# Antibody Fv mutations against a colicin D immunity domain protein

The target is a colicin D immunity protein domain-containing protein from Chloroflexota.

Target sequence: MVAEQIDERLSGALTNEALAAWAFDRFYDVELGLARFEEGAAARIADVLDALMFSDYEAFRLNEEELRRLAALLRMP

Starting Fv, numbered sequentially along each chain: VH: QVQLQQWGAGLLKPSETLSLTCAVYGGSFSFNIWSWIRQPPGKGLEWIGEIKSNGRTNYNPSLKSRVTMSVDTSKNQFSLKVSSVTAADTAVYFCARFPSKGRHLDVWGKGTTVTVSS VL: QSVLTQPPSASGTPGQRVSISCSGSSSNIGANPVWWYQQLPGTAPKLLIFGNDERPSGVPDRFSGSKSGTSASLAISGLRSEDEADYYCAAYDSSTETIVFGTGTKVTVL

Modelled complex:
């Protein structure tokens, strides 16, 4: 799910602002106890969502290479 | 309600390193960018830089060569170091929150006065 | 560092309207929202306005903000003695990737 959102940003179907807002909501849902990260991947997923929720901020913007790297991290076994 | 408490050494000699810490209470450490701002006596505000909970930083270019920021996520704290201080670094130093929603400095610490002797 | 230009002072009598200008550039005010801060003597700045014209909870509606082009303005209507303070505008500057503050305006209530 997170990797698919990165793919939509890379294709241009999703704006930086929309990706950041989506990532904030996913992280916030877990913080409230409304959702859980997959067991065994929680640290990686949290790190990726933290990077994405500020990715529309120019100082912390992610380029295509960085986005592909984050998607690859999520796909690791 | 988010609150910021800050502390550190107030009196320094030239060439020493300024070190300040800010602790975050009543809110998430992860949903925010954390900033340091200073104000020399009788003068305006100068933004020093910012840090994310993952340690990524962005510094004011005028100070970048002397500034280091860090986080301690286990304590919900972030810190400022300014090396090689001079009298020009005498100021009140503030920590502040820059939230992921809203994107403005909305919550400020009370300030720490730092004096560099001449 | 880039700065935003403000008049050094402004004054009025109780009940009057005082306006404070803030002049920037295309890379800061022209591209990004403006914030305003009130600073009482010996205290930290307090957020008055964000998003050009939005007030945080607890800020009276006699404080209002506006933006046009590369300039912004803070207005204080119904001026009161407790409004005597320093006022700063601020914005993100996209070209330097920094937060920039205005030079500050001391408001005096006569």
């Amino acid at each position: 799910m997170v990797a698919e959102q990165i793919d939509e940003r890379l294709s241009g179907a999703l704006t930086n602002e929309a990706l950041a807002a989506w990532a904030f909501d996913r992280f916030y849902d877990v913080e409230l106890g409304l959702a859980r990260f997959e067991e065994g991947a929680a640290a990686r997923i949290a790190d990726v969502l933290d990077a994405l929720m500020f990715s529309d901020y120019e100082a912390f913007r992610l380029n295509e290479e960085e986005l592909r790297r984050l998607a690859a991290l999520l796909r690791m076994p | 309600q988010v609150q910021l408490q800050q502390w550190g050494a107030g009196l320094l000699k030239p060439s020493e390193t300024l070190s300040l810490t800010c602790a975050v209470y009543g809110g998430s450490f992860s949903f925010n960018i954390w900033s340091w701002i200073r104000q020399p006596p009788g003068k305006g505000l100068e933004w020093i830089g910012e840090i994310k909970s993952n340690g990524r930083t962005n510094y004011n270019p005028s100070l970048k060569s002397r500034v280091t920021m860090s986080v301690d996520t286990s304590k919900n704290q972030f810190s400022l170091k300014v090396s090689s201080v001079t009298a020009a670094d005498t100021a009140v130093y503030f920590c502040a929150r820059f939230p992921s929603k809203g994107r403005h400095l909305d919550v400020w610490g009370k300030g720490t006065t730092v004096t560099v002797s001449s | 560092q880039s700065v935003l230009t403000q008049p050094p002072s402004a004054s009025g009598t109780p009940g009057q309207r005082v306006s404070i200008s803030c002049s920037g550039s295309s890379s800061n005010i022209g591209a990004n929202p403006v914030w305003w801060y009130q600073q009482l003597p010996g205290t930290a700045p307090k957020l008055l306005i964000f998003g050009n014209d939005e007030r945080p909870s607890g800020v009276p509606d006699r404080f209002s903000g506006s933006k046009s082009g590369t300039s912004a303005s803070l207005a204080i209507s119904g001026l009161r003695s407790e409004d005597e303070a320093d006022y700063y505008c601020a914005a993100y500057d996209s070209s330097t990737e920094t937060i920039v503050f205005g030079t500050g305006t001391k408001v005096t209530v006569l």

All outcomes come from scoring the interfaces of predicted structures, so neither structures nor outcomes are measured.

## 1. Heavy F31I/K101N

Heavy F31I/K101N is inferior by the score to the starting design, which remains the current lead. Originally, heavy F31 lies against target F27 and M53, and heavy K101 against target F24. The candidate cannot be placed reliably, but both mutations shrink side chains and may leave this hydrophobic patch less well covered.

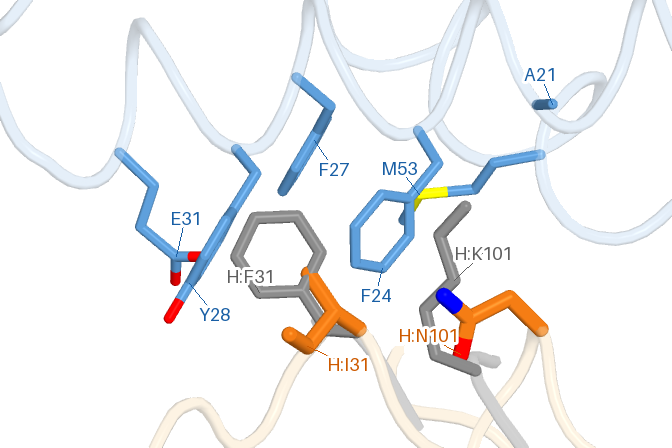
Heavy F31I/K101N near target F24, F27 and M53, with old side chains in gray, new ones in orange and target residues in blue. The close-ups each come from a single predicted structure, whose polar contacts are dashed; the text follows the consensus of the predictions, so the two can differ.

## 2. Heavy I33Y/F98K

Heavy I33Y/F98K is strongly disfavored by the calculation. In the current lead, heavy I33 nestles among target F54, Y57 and F60, while heavy F98 meets Y57. No dependable complex emerges for the candidate. Tyrosine may crowd this aromatic cluster, and lysine would bring a charge alongside it.

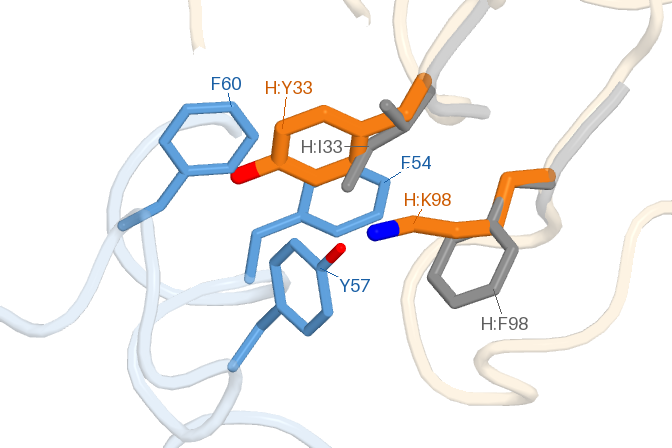
Heavy I33Y/F98K overlaid on the earlier pose, with target F54, Y57 and F60.

## 3. Heavy S28Y/E50Q/T57I

Heavy S28Y/E50Q/T57I is superior by the score and becomes the current lead. Heavy S28 has no consistent partner, whereas tyrosine reaches target F27 and E31. Heavy Q50 gives up the glutamate's hydrogen bond to target Y57 and only grazes F60, and heavy position 57 stays marginal.

Elsewhere, hydrogen bonds form from heavy R56 to the target R61 backbone and from heavy K101 to target Y28, while heavy F98 reaches target F54. Broader coverage plausibly explains the gain, although no mutation is tested alone.

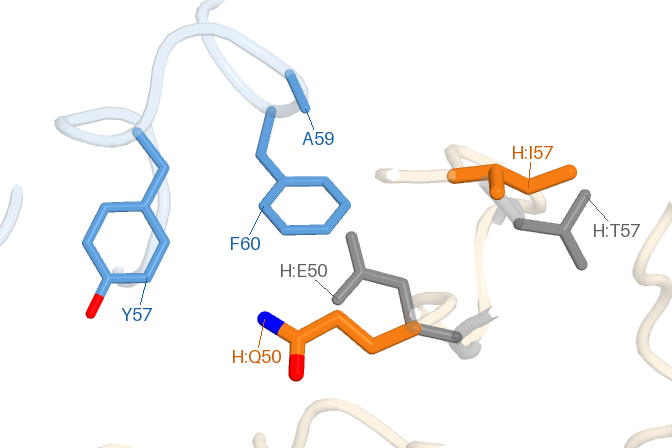
Heavy E50Q/T57I beside target Y57, A59 and F60.

## 4. Heavy K101R and light E97L

With heavy K101R and light E97L, the candidate is favored by the calculation, and both mutations are carried forward. Heavy R101 keeps contact with target F24, trading the lysine's interactions with target Y28 for a hydrogen bond to the M53 backbone and a salt bridge to D56. Light E97 hydrogen-bonds to the target E58 backbone but also puts like charges close together. Leucine merely brushes E58 and presumably relieves that repulsion.

Heavy Q50 now hydrogen-bonds to target Y57, while heavy K52 and R56 lose hydrogen bonds to the target backbone.

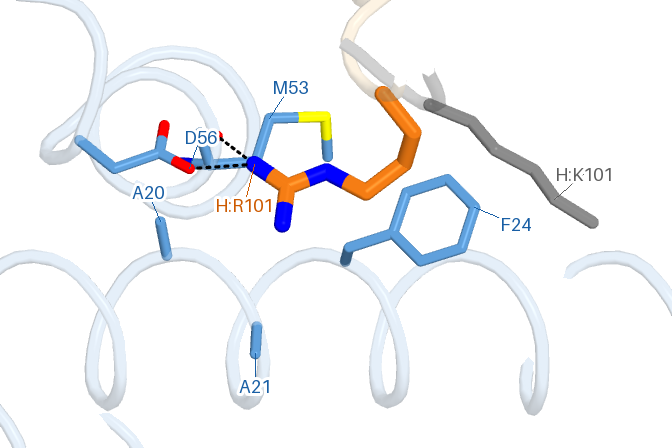
Heavy K101R near target F24, M53 and D56, with the old binder overlaid on the new pose.

## 5. Heavy F31Y/K52Y/R56Y

Heavy F31Y/K52Y/R56Y proves far inferior by the score. In the current lead, heavy K52 and R56 both touch target F60 and form salt bridges to target D50 and E66, respectively. Heavy F31 covers a patch that includes target F27 and M53. The candidate's placement is uncertain, but tyrosines cannot supply those salt bridges, which may contribute along with the added ring bulk.

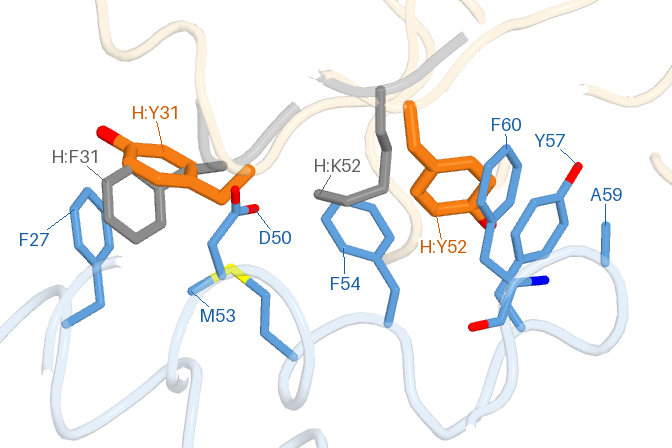
Heavy F31Y/K52Y superimposed on the earlier pose, near target F27, D50, M53, F54 and F60.

## 6. Heavy K52L/S100A

Heavy K52L/S100A is favored by the calculation and takes over as the current lead. Heavy L52 retains contact with target F54 and F60 without the salt bridge to D50, so that bridge appears dispensable here. At heavy position 100, contact moves from target M53 and F54 to F24 and F54. Heavy F31 also gains target F24 and Y28, while heavy Y28 shifts from target F27 to target Y28 and loses a hydrogen bond to E31. Both mutations remove polar groups beside aromatic rings, a plausible shared benefit.

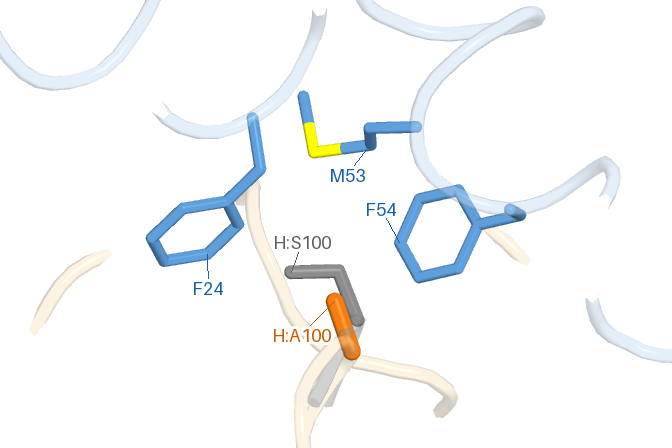
Heavy S100A with target F24, M53 and F54.

## 7. Heavy S53L/I57T/F98M

Heavy S53L/I57T/F98M is about level with the current lead by the score and is not adopted. Heavy L53 loses the serine's hydrogen bond to target D50, heavy M98 only skims target Y57 where phenylalanine rests against it, and heavy position 57 remains peripheral. Heavy R103 switches its salt bridge from target E58 to D56. The contacts do not clearly explain why the losses cost so little.

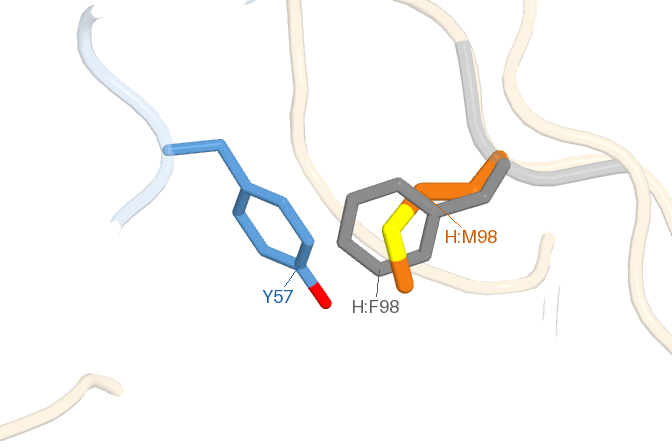
Heavy F98M next to target Y57.

## 8. Heavy L52V/N58Y and light S94Q

Combining heavy L52V/N58Y with light S94Q gives a candidate that the calculation strongly disfavors. In the current lead, heavy L52 and N58 both contact target F60, and light S94 hydrogen-bonds to target E58. Without a trustworthy model, the causes are conjectural: valine may fall short of the target, while tyrosine and glutamine may be too large for their sites.

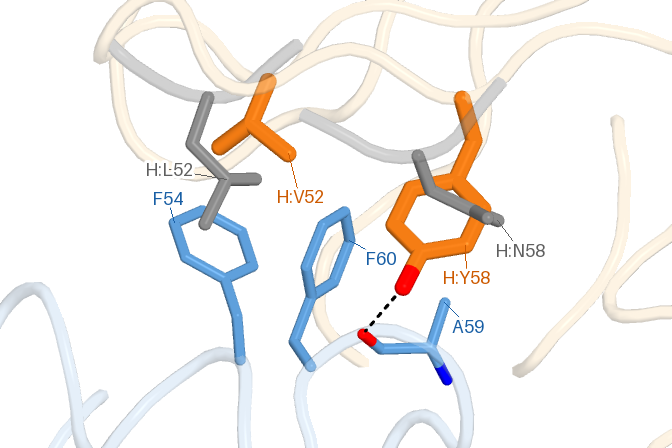
Heavy L52V/N58Y around target F54, A59 and F60.

## 9. Heavy I33F/R56Q

Heavy I33F/R56Q is far inferior to the current lead by the score. Heavy I33 sits against target F54, Y57 and F60, and heavy R56 lies along F60 and hydrogen-bonds to its backbone. The new contacts are unresolved. Phenylalanine preserves hydrophobicity, so any penalty at heavy position 33 probably reflects shape, though losing the arginine could also be responsible.

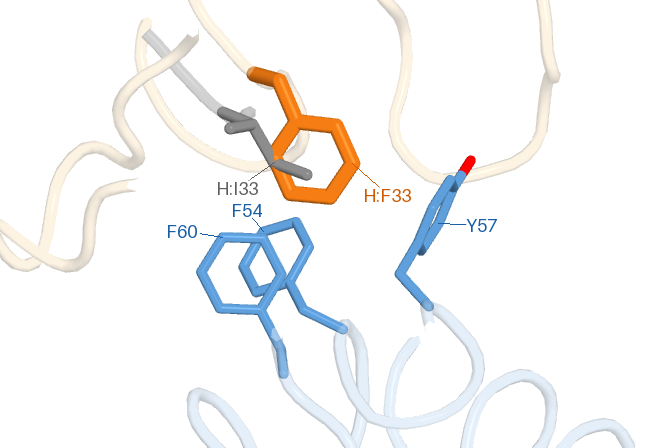
Heavy I33F among target F54, Y57 and F60.

## 10. Heavy N32V/R56I and light Y92K

For heavy N32V/R56I with light Y92K, the calculation is strongly unfavorable. Heavy N32 has only a glancing contact with target F54, but heavy R56 engages target F60, and light Y92 covers target Y57 and E58 while hydrogen-bonding to the A59 backbone. The candidate finds no convincing orientation, perhaps because isoleucine lacks arginine's hydrogen-bond donors and lysine lacks tyrosine's flat face.

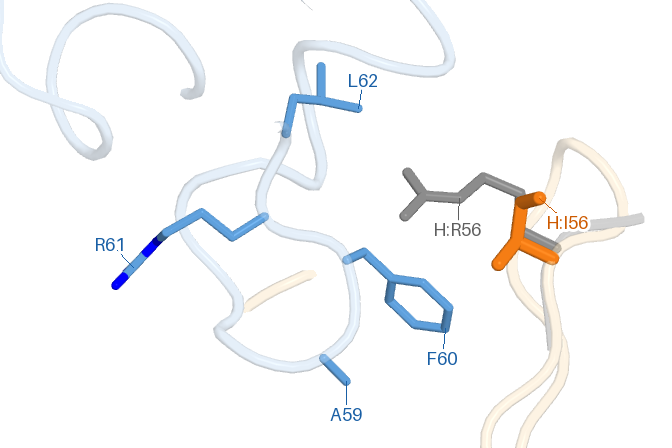
Heavy R56I overlaid on the earlier pose, beside target A59, F60, R61 and L62.

## 11. Heavy I33Y and light Y92N

Heavy I33Y with light Y92N is heavily disfavored by the calculation. Both original residues touch target Y57, and neither replacement can be positioned with confidence. Enlarging one neighbor while shrinking the other may spoil the fit around that ring.

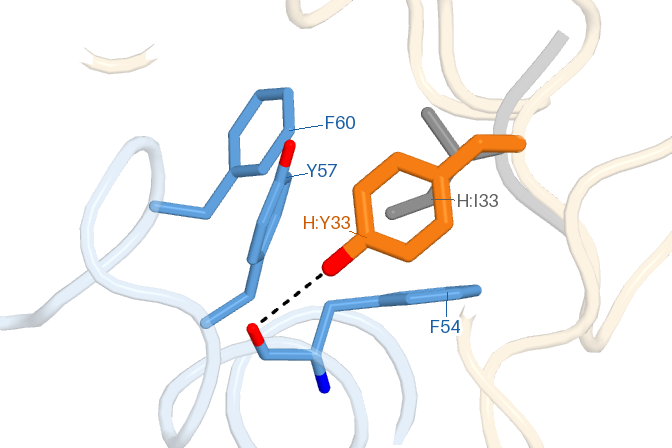
Heavy I33Y with target F54, Y57 and F60.

## 12. Heavy Y28K/R101Y

Heavy Y28K/R101Y yields a candidate far inferior by the score. Heavy K28 forms a salt bridge to target E31 in place of the tyrosine's packing against target Y28 and E31. Heavy R101, which in the current lead rests on target A21 and F24, gives way to a tyrosine that retains only F24.

The pose shifts, and heavy R103 loses its hydrogen bond to the target D56 backbone and its salt bridge to E58. The new charge pair apparently cannot offset the wider disruption.

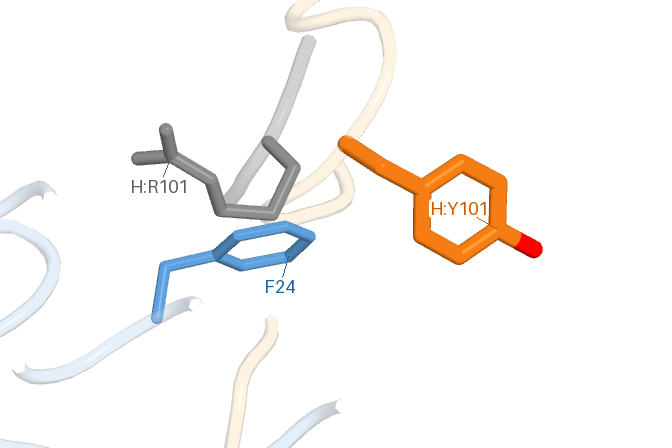
Heavy R101Y at target F24, with the old binder superimposed on the new pose.

## 13. Heavy L52R/R103S

Heavy L52R/R103S is disfavored by the calculation. Heavy R52 keeps the leucine's contacts with target F54 and F60 and adds a salt bridge and backbone hydrogen bond to D50. Heavy S103, however, has no lasting contact, whereas arginine spans target D56, Y57 and E58. Releasing this target loop probably outweighs the gains at D50.

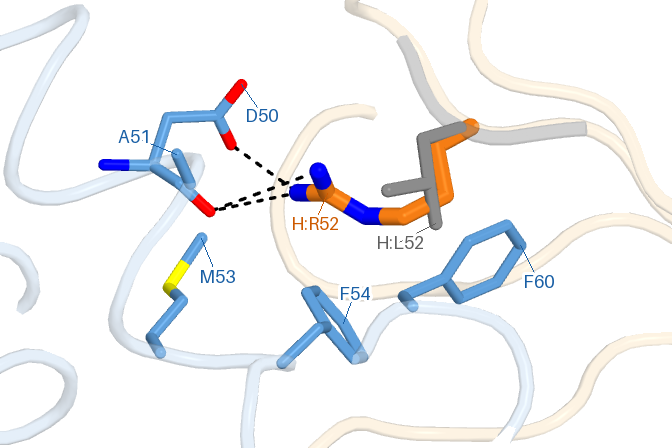
Heavy L52R near target D50, F54 and F60.

## 14. Heavy R101W and light Y92L

Pairing heavy R101W with light Y92L leaves the design much inferior by the score. Heavy W101 retains target F24 but not A21. Light L92 still touches target Y57 but loses E58 and the hydrogen bond to the A59 backbone. Heavy R103 also exchanges its polar contacts for a salt bridge to target D56. Nonpolar contact alone seems a poor substitute for the original side chains' reach and hydrogen bonding.

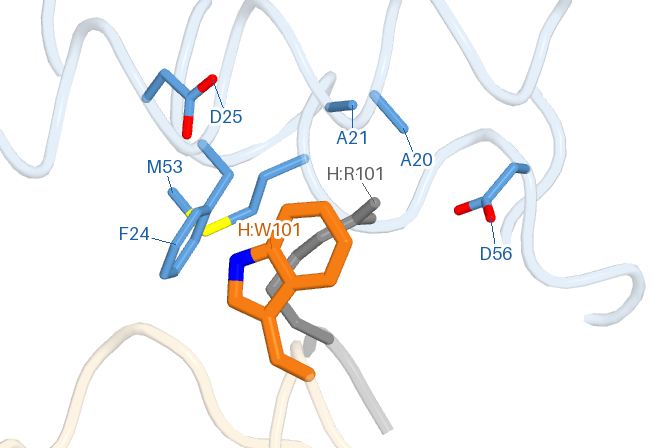
Heavy R101W beside target A21, F24, M53 and D56.

## 15. Heavy Q50V and light L97F

Heavy Q50V with light L97F is strongly disfavored by the calculation. Heavy V50 keeps target F60 but loses both packing and hydrogen bonding with Y57, while light F97 meets target E58 and A59 as leucine does. Heavy I33 also parts from target F60, and heavy R103 from the target D56 backbone. The loss at Y57 is a likely cause, although the larger light-chain residue could disturb its neighbors.

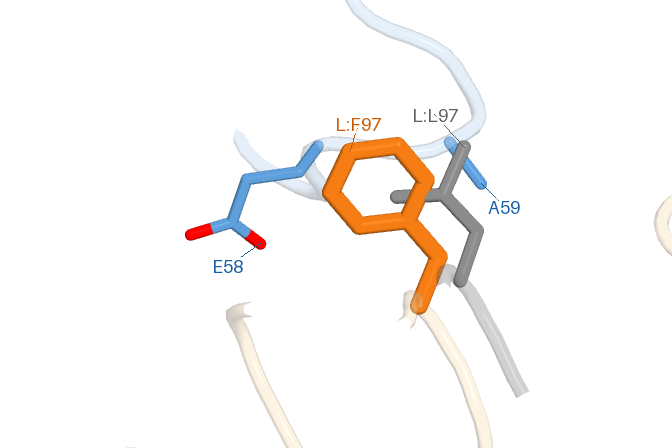
Light L97F alongside target E58 and A59.

## 16. Heavy L52F/S53R and light Y92W

The candidate carrying heavy L52F/S53R and light Y92W is far inferior by the score. In the current lead, heavy L52 meets target F54 and F60, while heavy S53 and light Y92 hydrogen-bond to target D50 and the A59 backbone, respectively. Every replacement is larger, which suggests crowding, but the modelled complex is too uncertain to show it.

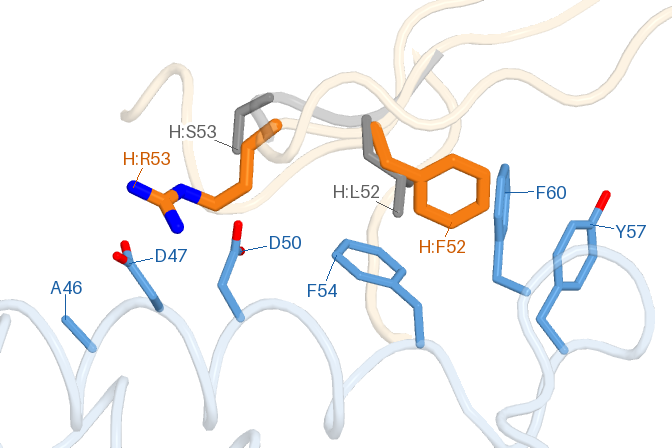
Heavy L52F/S53R laid over the earlier pose, near target D47, D50, F54 and F60.

## 17. Heavy I33Y and light S94N

Heavy I33Y with light S94N is sharply disfavored by the calculation. The mutations replace the isoleucine against target F54, Y57 and F60 and the serine bonded to target E58, and no reliable arrangement results. Every candidate with a ring at heavy position 33 fares this way, suggesting limited room, though each carries another mutation too.

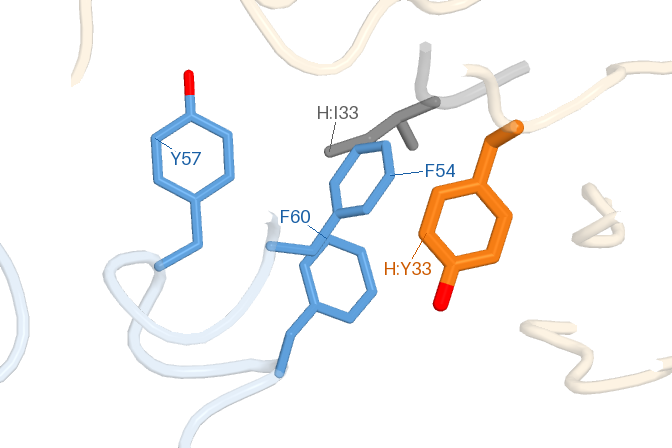
Heavy I33Y beside target F54, Y57 and F60.

## 18. Heavy F31N and light Y92F/S94L

With heavy F31N and light Y92F/S94L, the design is far inferior by the score. Heavy F31 spreads across target F24, F27, Y28, E31 and M53, whereas asparagine makes only faint contacts. Light F92 and L94 preserve packing but, lacking hydroxyl groups, lose the hydrogen bonds to the target A59 backbone and E58. Reduced coverage and lost hydrogen bonding may both contribute.

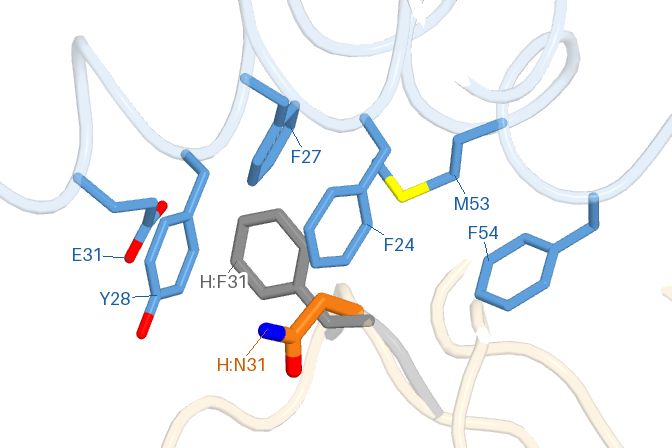
Heavy F31N with target F24, F27, Y28, E31 and M53.

## Final design and target preferences

Candidate 6 is the best overall, carrying heavy S28Y/E50Q/K52L/T57I/S100A/K101R and light E97L. It is far superior to the starting design by the score, and its interface is predicted with moderate confidence.

Final sequence: VH: QVQLQQWGAGLLKPSETLSLTCAVYGGYFSFNIWSWIRQPPGKGLEWIGQILSNGRINYNPSLKSRVTMSVDTSKNQFSLKVSSVTAADTAVYFCARFPARGRHLDVWGKGTTVTVSS VL: QSVLTQPPSASGTPGQRVSISCSGSSSNIGANPVWWYQQLPGTAPKLLIFGNDERPSGVPDRFSGSKSGTSASLAISGLRSEDEADYYCAAYDSSTLTIVFGTGTKVTVL

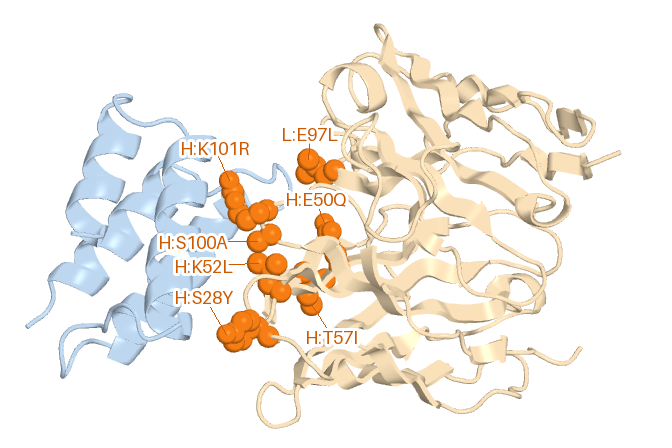
The whole final complex, with the target in pale blue, the binder in pale orange and side chains that differ from the start as orange spheres.

Because mutations always arrive together, preferences at single positions are inferences. On the target helix bearing F24, F27, Y28 and E31, the predictions favor aromatic coverage from heavy Y28 and F31, with a small heavy A100 and a long heavy R101 beside target F24. Around target F54, Y57 and F60, they favor medium-sized aliphatic residues, heavy I33 and L52, and a hydrogen-bonding partner for Y57 such as heavy Q50. Heavy R56 and N58 complete the contact with target F60.

Along target D56 to A59, the predictions favor positively charged heavy R103, hydroxyl-bearing light Y92 and S94, and uncharged light L97. Heavy positions 53, 57 and 98 appear more tolerant. They argue against rings at heavy positions 33, 52 and 101, smaller side chains at heavy positions 31 and 103, an acidic residue next to target E58, and removal of the hydrogen-bonding groups that hold this target loop.